Antibody edits against the sulfur-relay protein TusC

The target was tRNA 2-thiouridine synthesizing protein C (TusC) from Desulfarculaceae. The site centred on two helical stretches and their neighbouring loops and strands, a surface mixing acidic and nonpolar side chains.

Target sequence: MEGIERVCILVNEPQDSWEGLRSTLGLLVENLWGACFFIDTTIELPAEKSEEEFQENLEMLDDLEGECYTNVKANADRFEFLEYLSLEEMVEKIKTYQIIVPF

Starting antibody Fv: VH: EVQLLQSGAELVRPGALVKLSCKASGFDITKYKMHWVKQRPEQGLEWFGWILLFLDRDIYDPKFQGKASITADTSSNTAYLQLSSLTSEDTAVYYCAGIRRVRLLENYWGQGTSVTVSS VL: DVLMTQTPLSLPVSLGDQASISCRSSQSLINFNGNNLLEWYLQKPGQSPKLLIYKASNRFSGVPDRFSGSGSGTDFTLKISRVEAEDLGVYYCFQSFGRIHTFGGGTKLEIK

Predicted complex (target, then binder):
């Protein structure tokens, strides 16, 4: 039960961006592996959240040694700590995870 | 200039409640795990738990649940430890620590608060 | 809980000696990215603990290079290559791998 499997969070709808990233951080802060993948989606924030706040969450993810990927270049250009991967690269990386959670 | 300043020494009666404070200067506590650590006279260090406001998370050692409550206040940049139903076993120095993993690890400790429970 | 066993309890030395302190955990401290979540602290008399080593082997900012940490998994060692008077105090290992974090029992470094 301890030594938990690797978990990835998939975000493929713009409105799920905030909660997807926050859920990934929740795993990492308790020493569980989590990575966040933004697949074929733009990033859209709730009305009360700013771009600066989203960037701060990505900074926290980097501080926790987590990973965050997207196959949409505009997302990676928009935010630091959000790495561009082609769709093919992304699929190969996702296959290495034991637990996949769609958001 | 970065520091954690803890509240002053407490002398309290058995059965009482005390609330200790830990005020940060030079950094925003919301992004740090704020830990609390107990040290009884001439004894080792004993970890209680942490709070991380940024993610709305906290963890307690089960041995201290019901005894200890860890909170924090963003507006005052202060973490708190509340101890209830005090006994002589609670006589100790209590430390707070702020820990964050950035590119380089940040690890700050308060000076400690002495709590004495009169028998 | 992860049990942390520290030896020796007391380590008398002469200034300039090498000192070696052992810490053993009841389970592996290696997290998902291969890092050992093991720290070493020094508490000098009347002071709060000060971090020396994190991730088993990384010296914290401002810590002299005479301090070194080694080991992995369950067995860890702190070495001081040449003990100075300012190094005296109690050394603790600390694990942050488990949800419940634990300190070792401490090793008092003192002059013979």
């Amino acid at each position: 039960m301890e030594g938990i499997e690797r978990v990835c969070i998939l975000v493929n709808e713009p409105q799920d961006s905030w909660e997807g990233l926050r859920s990934t951080l929740g795993l990492l802060v308790e020493n569980l592996w989590g990575a966040c993948f933004f697949i074929d989606t733009t990033i859209e924030l709730p009305a009360e959240k700013s771009e600066e706040e989203f960037q701060e969450n990505l900074e926290m993810l980097d501080d926790l040694e987590g990973e965050c990927y997207t196959n949409v270049k505009a997302n990676a250009d928009r935010f630091e700590f959000l790495e561009y991967l082609s769709l093919e690269e992304m699929v190969e990386k996702i296959k290495t995870y034991q637990i996949i959670v769609p958001f | 200039e970065v520091q954690l300043l803890q509240s002053g020494a407490e002398l309290v009666r058995p059965g009482a409640l005390v609330k200790l404070s830990c005020k940060a200067s030079g950094f925003d506590i919301t992004k740090y795990k704020m830990h609390w650590v107990k040290q009884r006279p001439e004894q080792g260090l004993e970890w209680f738990g942490w709070i991380l406001l940024f993610l709305d998370r906290d963890i307690y050692d089960p041995k201290f649940q019901g005894k200890a409550s860890i909170t924090a206040d963003t507006s005052s940049n202060t973490a708190y430890l509340q101890l209830s139903s005090l006994t002589s076993e609670d006589t100790a120095v209590y430390y707070c620590a702020g820990i964050r993993r950035v590119r380089l690890l940040e690890n700050y400790w308060g000076q400690g608060t002495s709590v004495t429970v009169s028998s | 809980d992860v049990l942390m066993t520290q030896t020796p309890l007391s380590l008398p030395v002469s200034l300039g000696d090498q000192a070696s302190i052992s810490c053993r955990s009841s389970q592996s401290l290696i997290n998902f990215n291969g890092n050992n979540l093991l720290e070493w602290y020094l508490q000098k008399p009347g002071q709060s603990p000060k971090l020396l080593i994190y991730k088993a082997s990384n010296r914290f900012s401002g810590v002299p290079d005479r301090f070194s940490g080694s080991g992995s998994g369950t067995d860890f060692t702190l070495k001081i290559s040449r003990v100075e008077a300012e190094d005296l105090g109690v050394y603790y290992c600390f694990q942050s791998f488990g949800r419940i974090h634990t300190f070792g029992g401490g090793t008092k470094l003192e002059i013979k």

All structures and binding effects described here were computed, and none was measured. Antibody residues carry H: or L: for the heavy or light chain and are numbered sequentially along each chain. Residues without a prefix belong to the target. Each step was compared with the working design, the best one up to that point.

The first step was H:Leu55Asn, in CDR-H2, where the leucine rested on Leu25 and Val29. The modelled interface deteriorated sharply. No reliable binding arrangement emerged, plausibly because a polar amide covers these nonpolar side chains poorly.

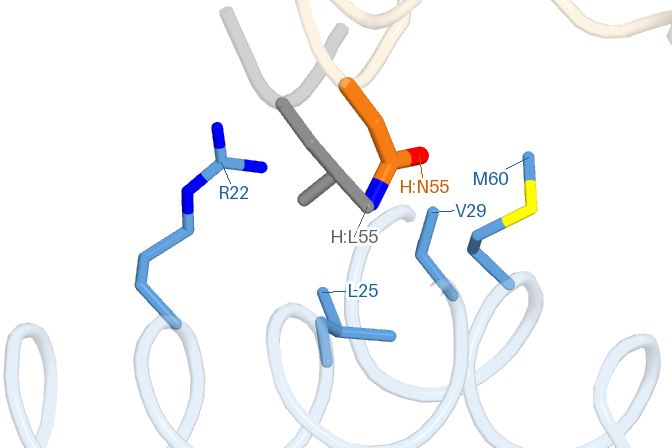
H:Leu55Asn near Arg22, Leu25, Val29 and Met60, with the old side chain gray, the new one orange and target residues blue. Only one of the repeated predictions is pictured each time, with dashes for its possible hydrogen bonds; some don't hold up in repeat predictions, and the text doesn't count them.

The next step paired H:Leu55Phe, at the same nonpolar patch, with L:Arg99Lys in CDR-L3, where the arginine lay against Glu30 and formed a salt bridge to it. The pair came out behind in the prediction. The phenylalanine spread over Arg22, Leu25, Gly26 and Val29, the lysine only grazed Glu30, and H:Arg57 lost its hydrogen bond to the Gly26 backbone. Either the bulky ring or the shorter basic side chain could have been responsible.

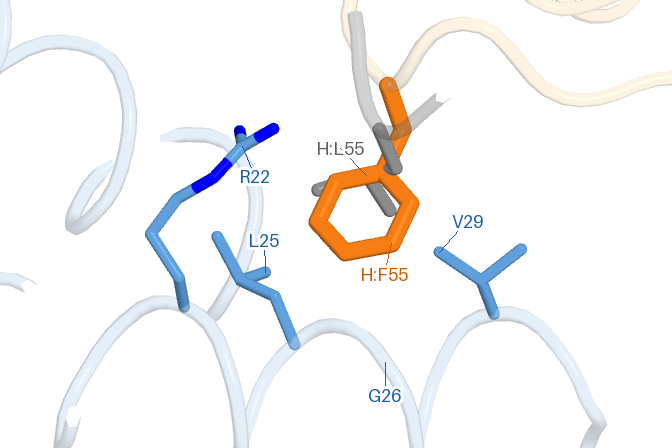
H:Leu55Phe with Arg22, Leu25, Gly26 and Val29.

H:Lys31Arg in CDR-H1 and H:Arg100Asn in CDR-H3 changed residues that formed salt bridges, the lysine to Glu56 and the arginine to Glu59 and Asp63. Together they were predicted to be tolerated, with no gain. The new arginine hardly reached Glu56 and Met60, and the asparagine made no lasting contact. These bridges may have been worth little, as is common where water competes for charged groups.

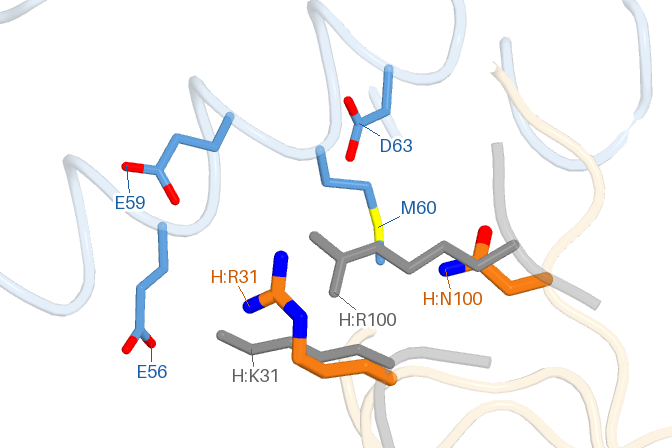
H:Lys31Arg and H:Arg100Asn with Glu56, Glu59, Met60 and Asp63.

H:Leu55Lys replaced the leucine over Leu25 and Val29, while L:Asn33Gln lengthened a CDR-L1 residue hydrogen-bonded to Glu65. This step was predicted to be severely damaging. The complex could not be modelled with confidence. A charge on the nonpolar patch was a likely cause, though the glutamine may have contributed.

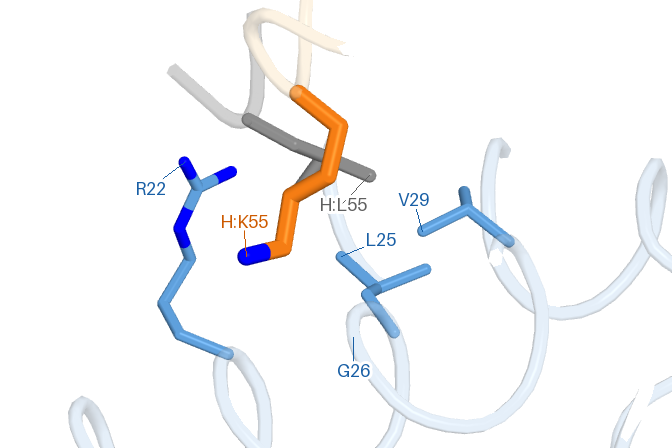
H:Leu55Lys with Arg22, Leu25, Gly26 and Val29.

L:Phe97Arg altered a CDR-L3 residue that hydrogen-bonded to Asn31 through its own backbone. Predicted binding was essentially unchanged. Arginine kept that bond, which did not require a particular side chain.

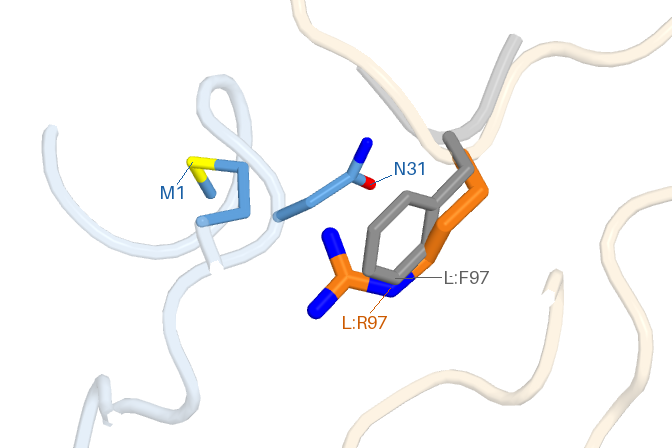
L:Phe97Arg with Met1 and Asn31.

Another step combined H:Leu55Lys, over Leu25 and Val29, with H:Arg57Gly. That arginine lay on Gly26, hydrogen-bonded to its backbone and formed a salt bridge with Glu30. The combination was predicted to impair binding. The lysine still touched the patch but came close to the like-charged Arg22, and glycine scarcely met Val29. Repulsion and lost contact probably outweighed the new bonds from H:Arg101 and H:Arg103.

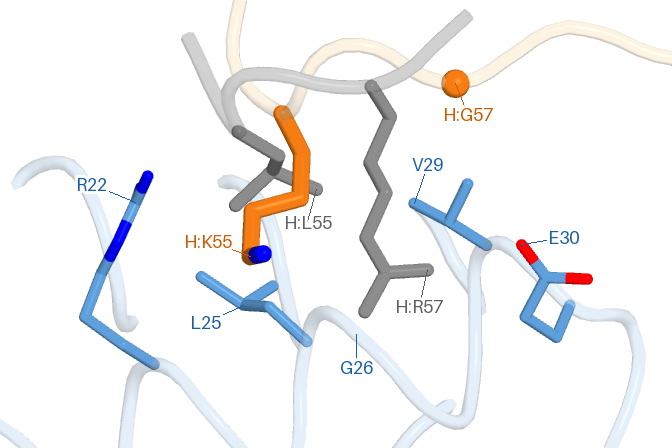
H:Leu55Lys and H:Arg57Gly with Arg22, Leu25, Gly26, Val29 and Glu30.

L:Asn35Lys changed a CDR-L1 hydrogen-bond partner of Glu65, and L:Arg99Gln changed the arginine paired with Glu30. The modelled interface deteriorated. Both new residues only brushed those glutamates, so polar contacts seemed to have been lost without replacement. Even beside an acid, lysine was not assured of a salt bridge.

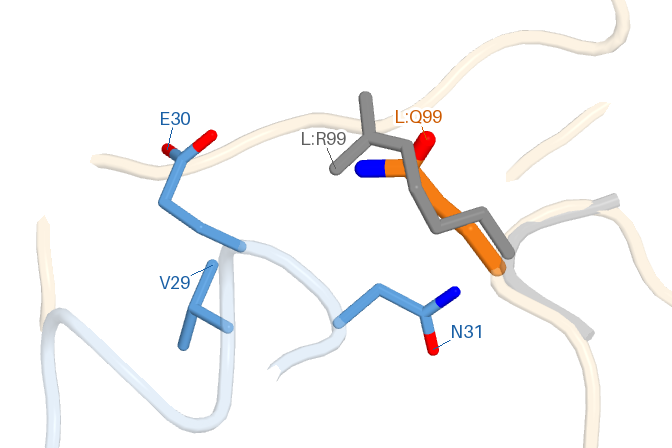
L:Arg99Gln with Val29, Glu30 and Asn31, the old binder superimposed on the new pose.

H:Arg57Tyr exchanged the arginine contacting Gly26 and Glu30 for an aromatic residue. The prediction came out about level. Tyrosine lay against Val29 and Glu30 and hydrogen-bonded to the latter, which apparently made up for the salt bridge.

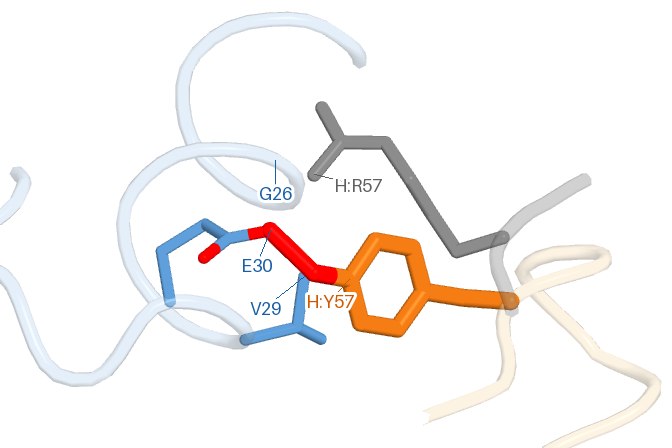
H:Arg57Tyr with Gly26, Val29 and Glu30.

H:Phe54Ser concerned a CDR-H2 residue whose ring sat on Glu56, Asn57 and Met60 and whose backbone bonded to Arg22. It came out far behind in the prediction. Serine preserved the backbone bond but none of the packing, and H:Arg57 and H:Arg100 also lost polar contacts. The ring had probably served as an anchor.

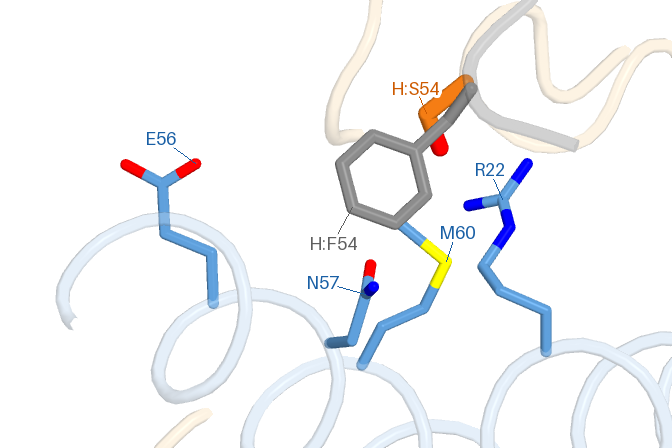
H:Phe54Ser with Arg22, Glu56, Asn57 and Met60.

H:Lys33Arg changed a CDR-H1 lysine bonded to the Val29 backbone, while L:Arg99Met replaced the arginine bridging to Glu30. The step was predicted to be advantageous, and both edits entered the working design. H:Arg33 formed a salt bridge and a hydrogen bond with Asp63 and leaned on Leu64. L:Met99 settled against Asn31 and bonded to it through its own backbone, while H:Leu52 gained contact with Leu64. The antibody appeared to have reseated itself with better nonpolar packing, although neither edit could be credited alone.

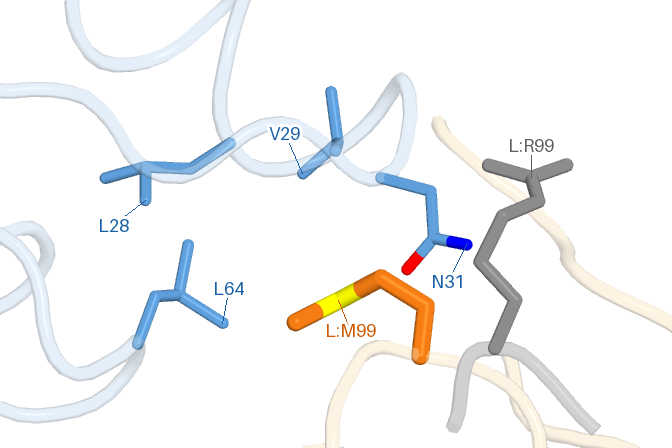
L:Arg99Met with Leu28, Val29, Asn31 and Leu64, the old binder overlaid on the new pose.

In this new working design, L:Asn35 only skimmed Glu65, and L:Phe97 rested on Ile4 and Trp33. The step L:Asn35Ser with L:Phe97Trp was predicted to be tolerated but brought no advantage. Serine had no stable partner, tryptophan extended the packing to Met1, and L:Asn33 lost touch with Glu67. Small gains and losses may have cancelled.

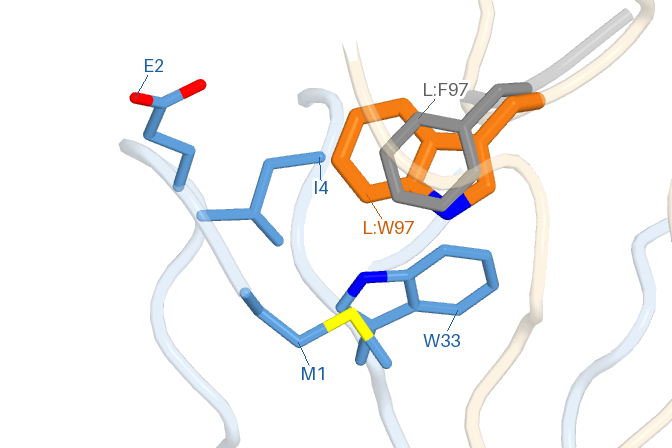
L:Phe97Trp with Met1, Glu2, Ile4 and Trp33.

L:Phe32Pro replaced a CDR-L1 ring lying against Arg6 and Trp33. The modelled interface improved, and the edit was carried forward. Proline touched the same residues, so the contacts did not explain the gain. Its restricted backbone may have held the loop in a suitable shape.

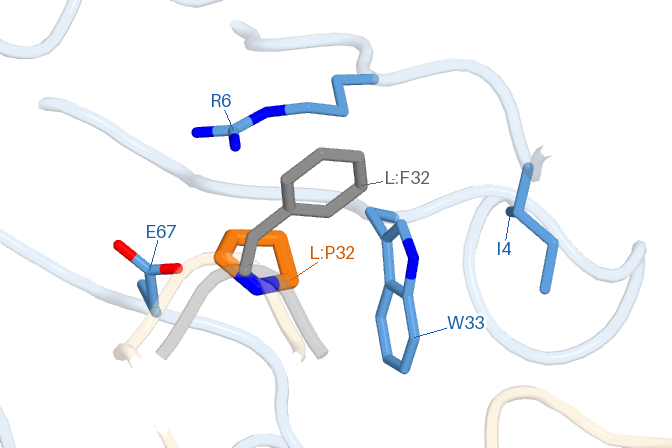
L:Phe32Pro with Ile4, Arg6, Trp33 and Glu67.

H:Arg100Leu changed the arginine bridging to Glu59, and L:Leu37Ile changed a CDR-L1 leucine resting on Glu65. The pair was predicted to impair binding greatly. H:Leu100 lay against Asp63, isoleucine still met Glu65, and L:Lys55 lost its salt bridge to Glu65. Since H:Asn100 had been tolerated earlier, the missing charge alone was an unlikely explanation. A nonpolar group against an acid, or the branching of isoleucine, may have mattered more.

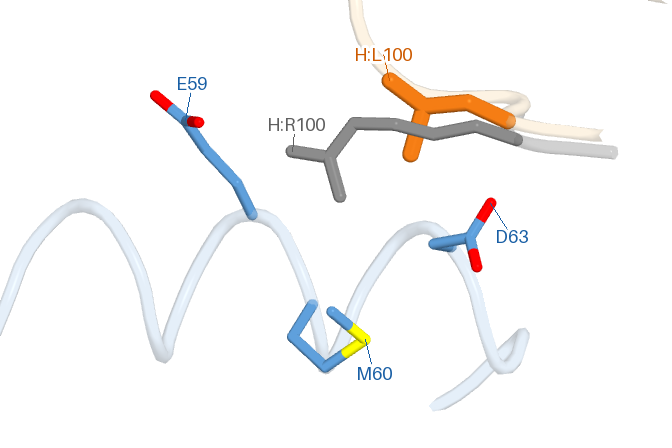
H:Arg100Leu with Glu59, Met60 and Asp63.

L:Asn33Lys and L:Asn35His edited asparagines that, respectively, lay against Glu67 and just reached Glu65. They came out ahead in the prediction and joined the working design. The lysine formed a salt bridge to Asp62, bonded to the Gly66 backbone and ran along Glu65 and Glu67. The histidine hydrogen-bonded to Glu65. Together they probably offered this acidic stretch donors with the reach it needed.

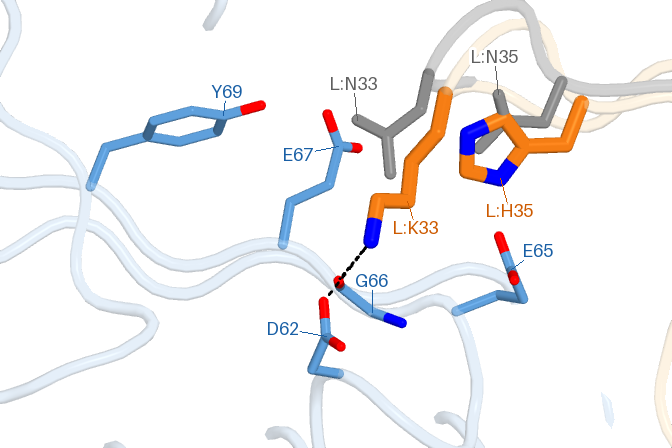
L:Asn33Lys and L:Asn35His with Asp62, Glu65, Gly66, Glu67 and Tyr69.

L:Met99Ile altered the methionine that now covered Leu28, Val29 and Asn31 and made a backbone bond to Asn31. The modelled interface held roughly steady, and methionine stayed. Isoleucine gave up Leu28 and the bond but still packed against Val29 and Asn31, which apparently sufficed.

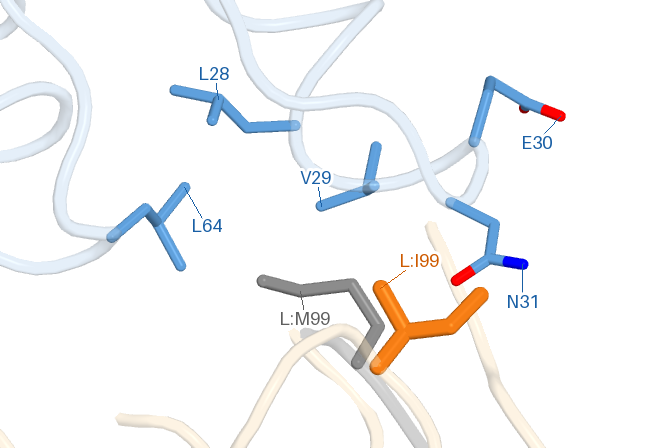
L:Met99Ile with Leu28, Val29, Glu30, Asn31 and Leu64.

The best design overall carried H:Lys33Arg, L:Phe32Pro, L:Asn33Lys, L:Asn35His and L:Arg99Met. It came out far ahead of the start in the prediction, with a confidently modelled interface.

Final sequence: VH: EVQLLQSGAELVRPGALVKLSCKASGFDITKYRMHWVKQRPEQGLEWFGWILLFLDRDIYDPKFQGKASITADTSSNTAYLQLSSLTSEDTAVYYCAGIRRVRLLENYWGQGTSVTVSS VL: DVLMTQTPLSLPVSLGDQASISCRSSQSLINPKGHNLLEWYLQKPGQSPKLLIYKASNRFSGVPDRFSGSGSGTDFTLKISRVEAEDLGVYYCFQSFGMIHTFGGGTKLEIK

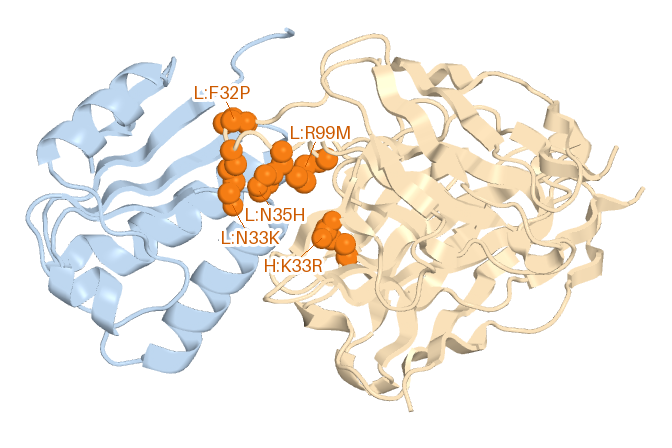
The whole final complex, with the target pale blue, the antibody pale orange and the side chains that differ from the start as orange spheres.

The predictions favored a nonpolar centre, with the ring of H:Phe54 on Glu56, Asn57 and Met60, H:Leu55 on Leu25 and Val29, and methionine or isoleucine at L:99 beside Val29 and Asn31. Around it they favored basic or hydrogen-bonding side chains that reached the acids: H:Arg33 at Asp63, L:Lys33 at Asp62, L:His35 at Glu65, and arginine or tyrosine at H:57 facing Glu30. Proline was preferred to phenylalanine at L:32, while L:97 was permissive. The predictions argued against a small polar residue at H:54 and polar or charged residues at H:55. Less certainly, because these edits came in pairs, they also disfavored phenylalanine at H:55, glycine at H:57, lysine or glutamine at L:99, lysine at L:35, and leucine at H:100 together with isoleucine at L:37.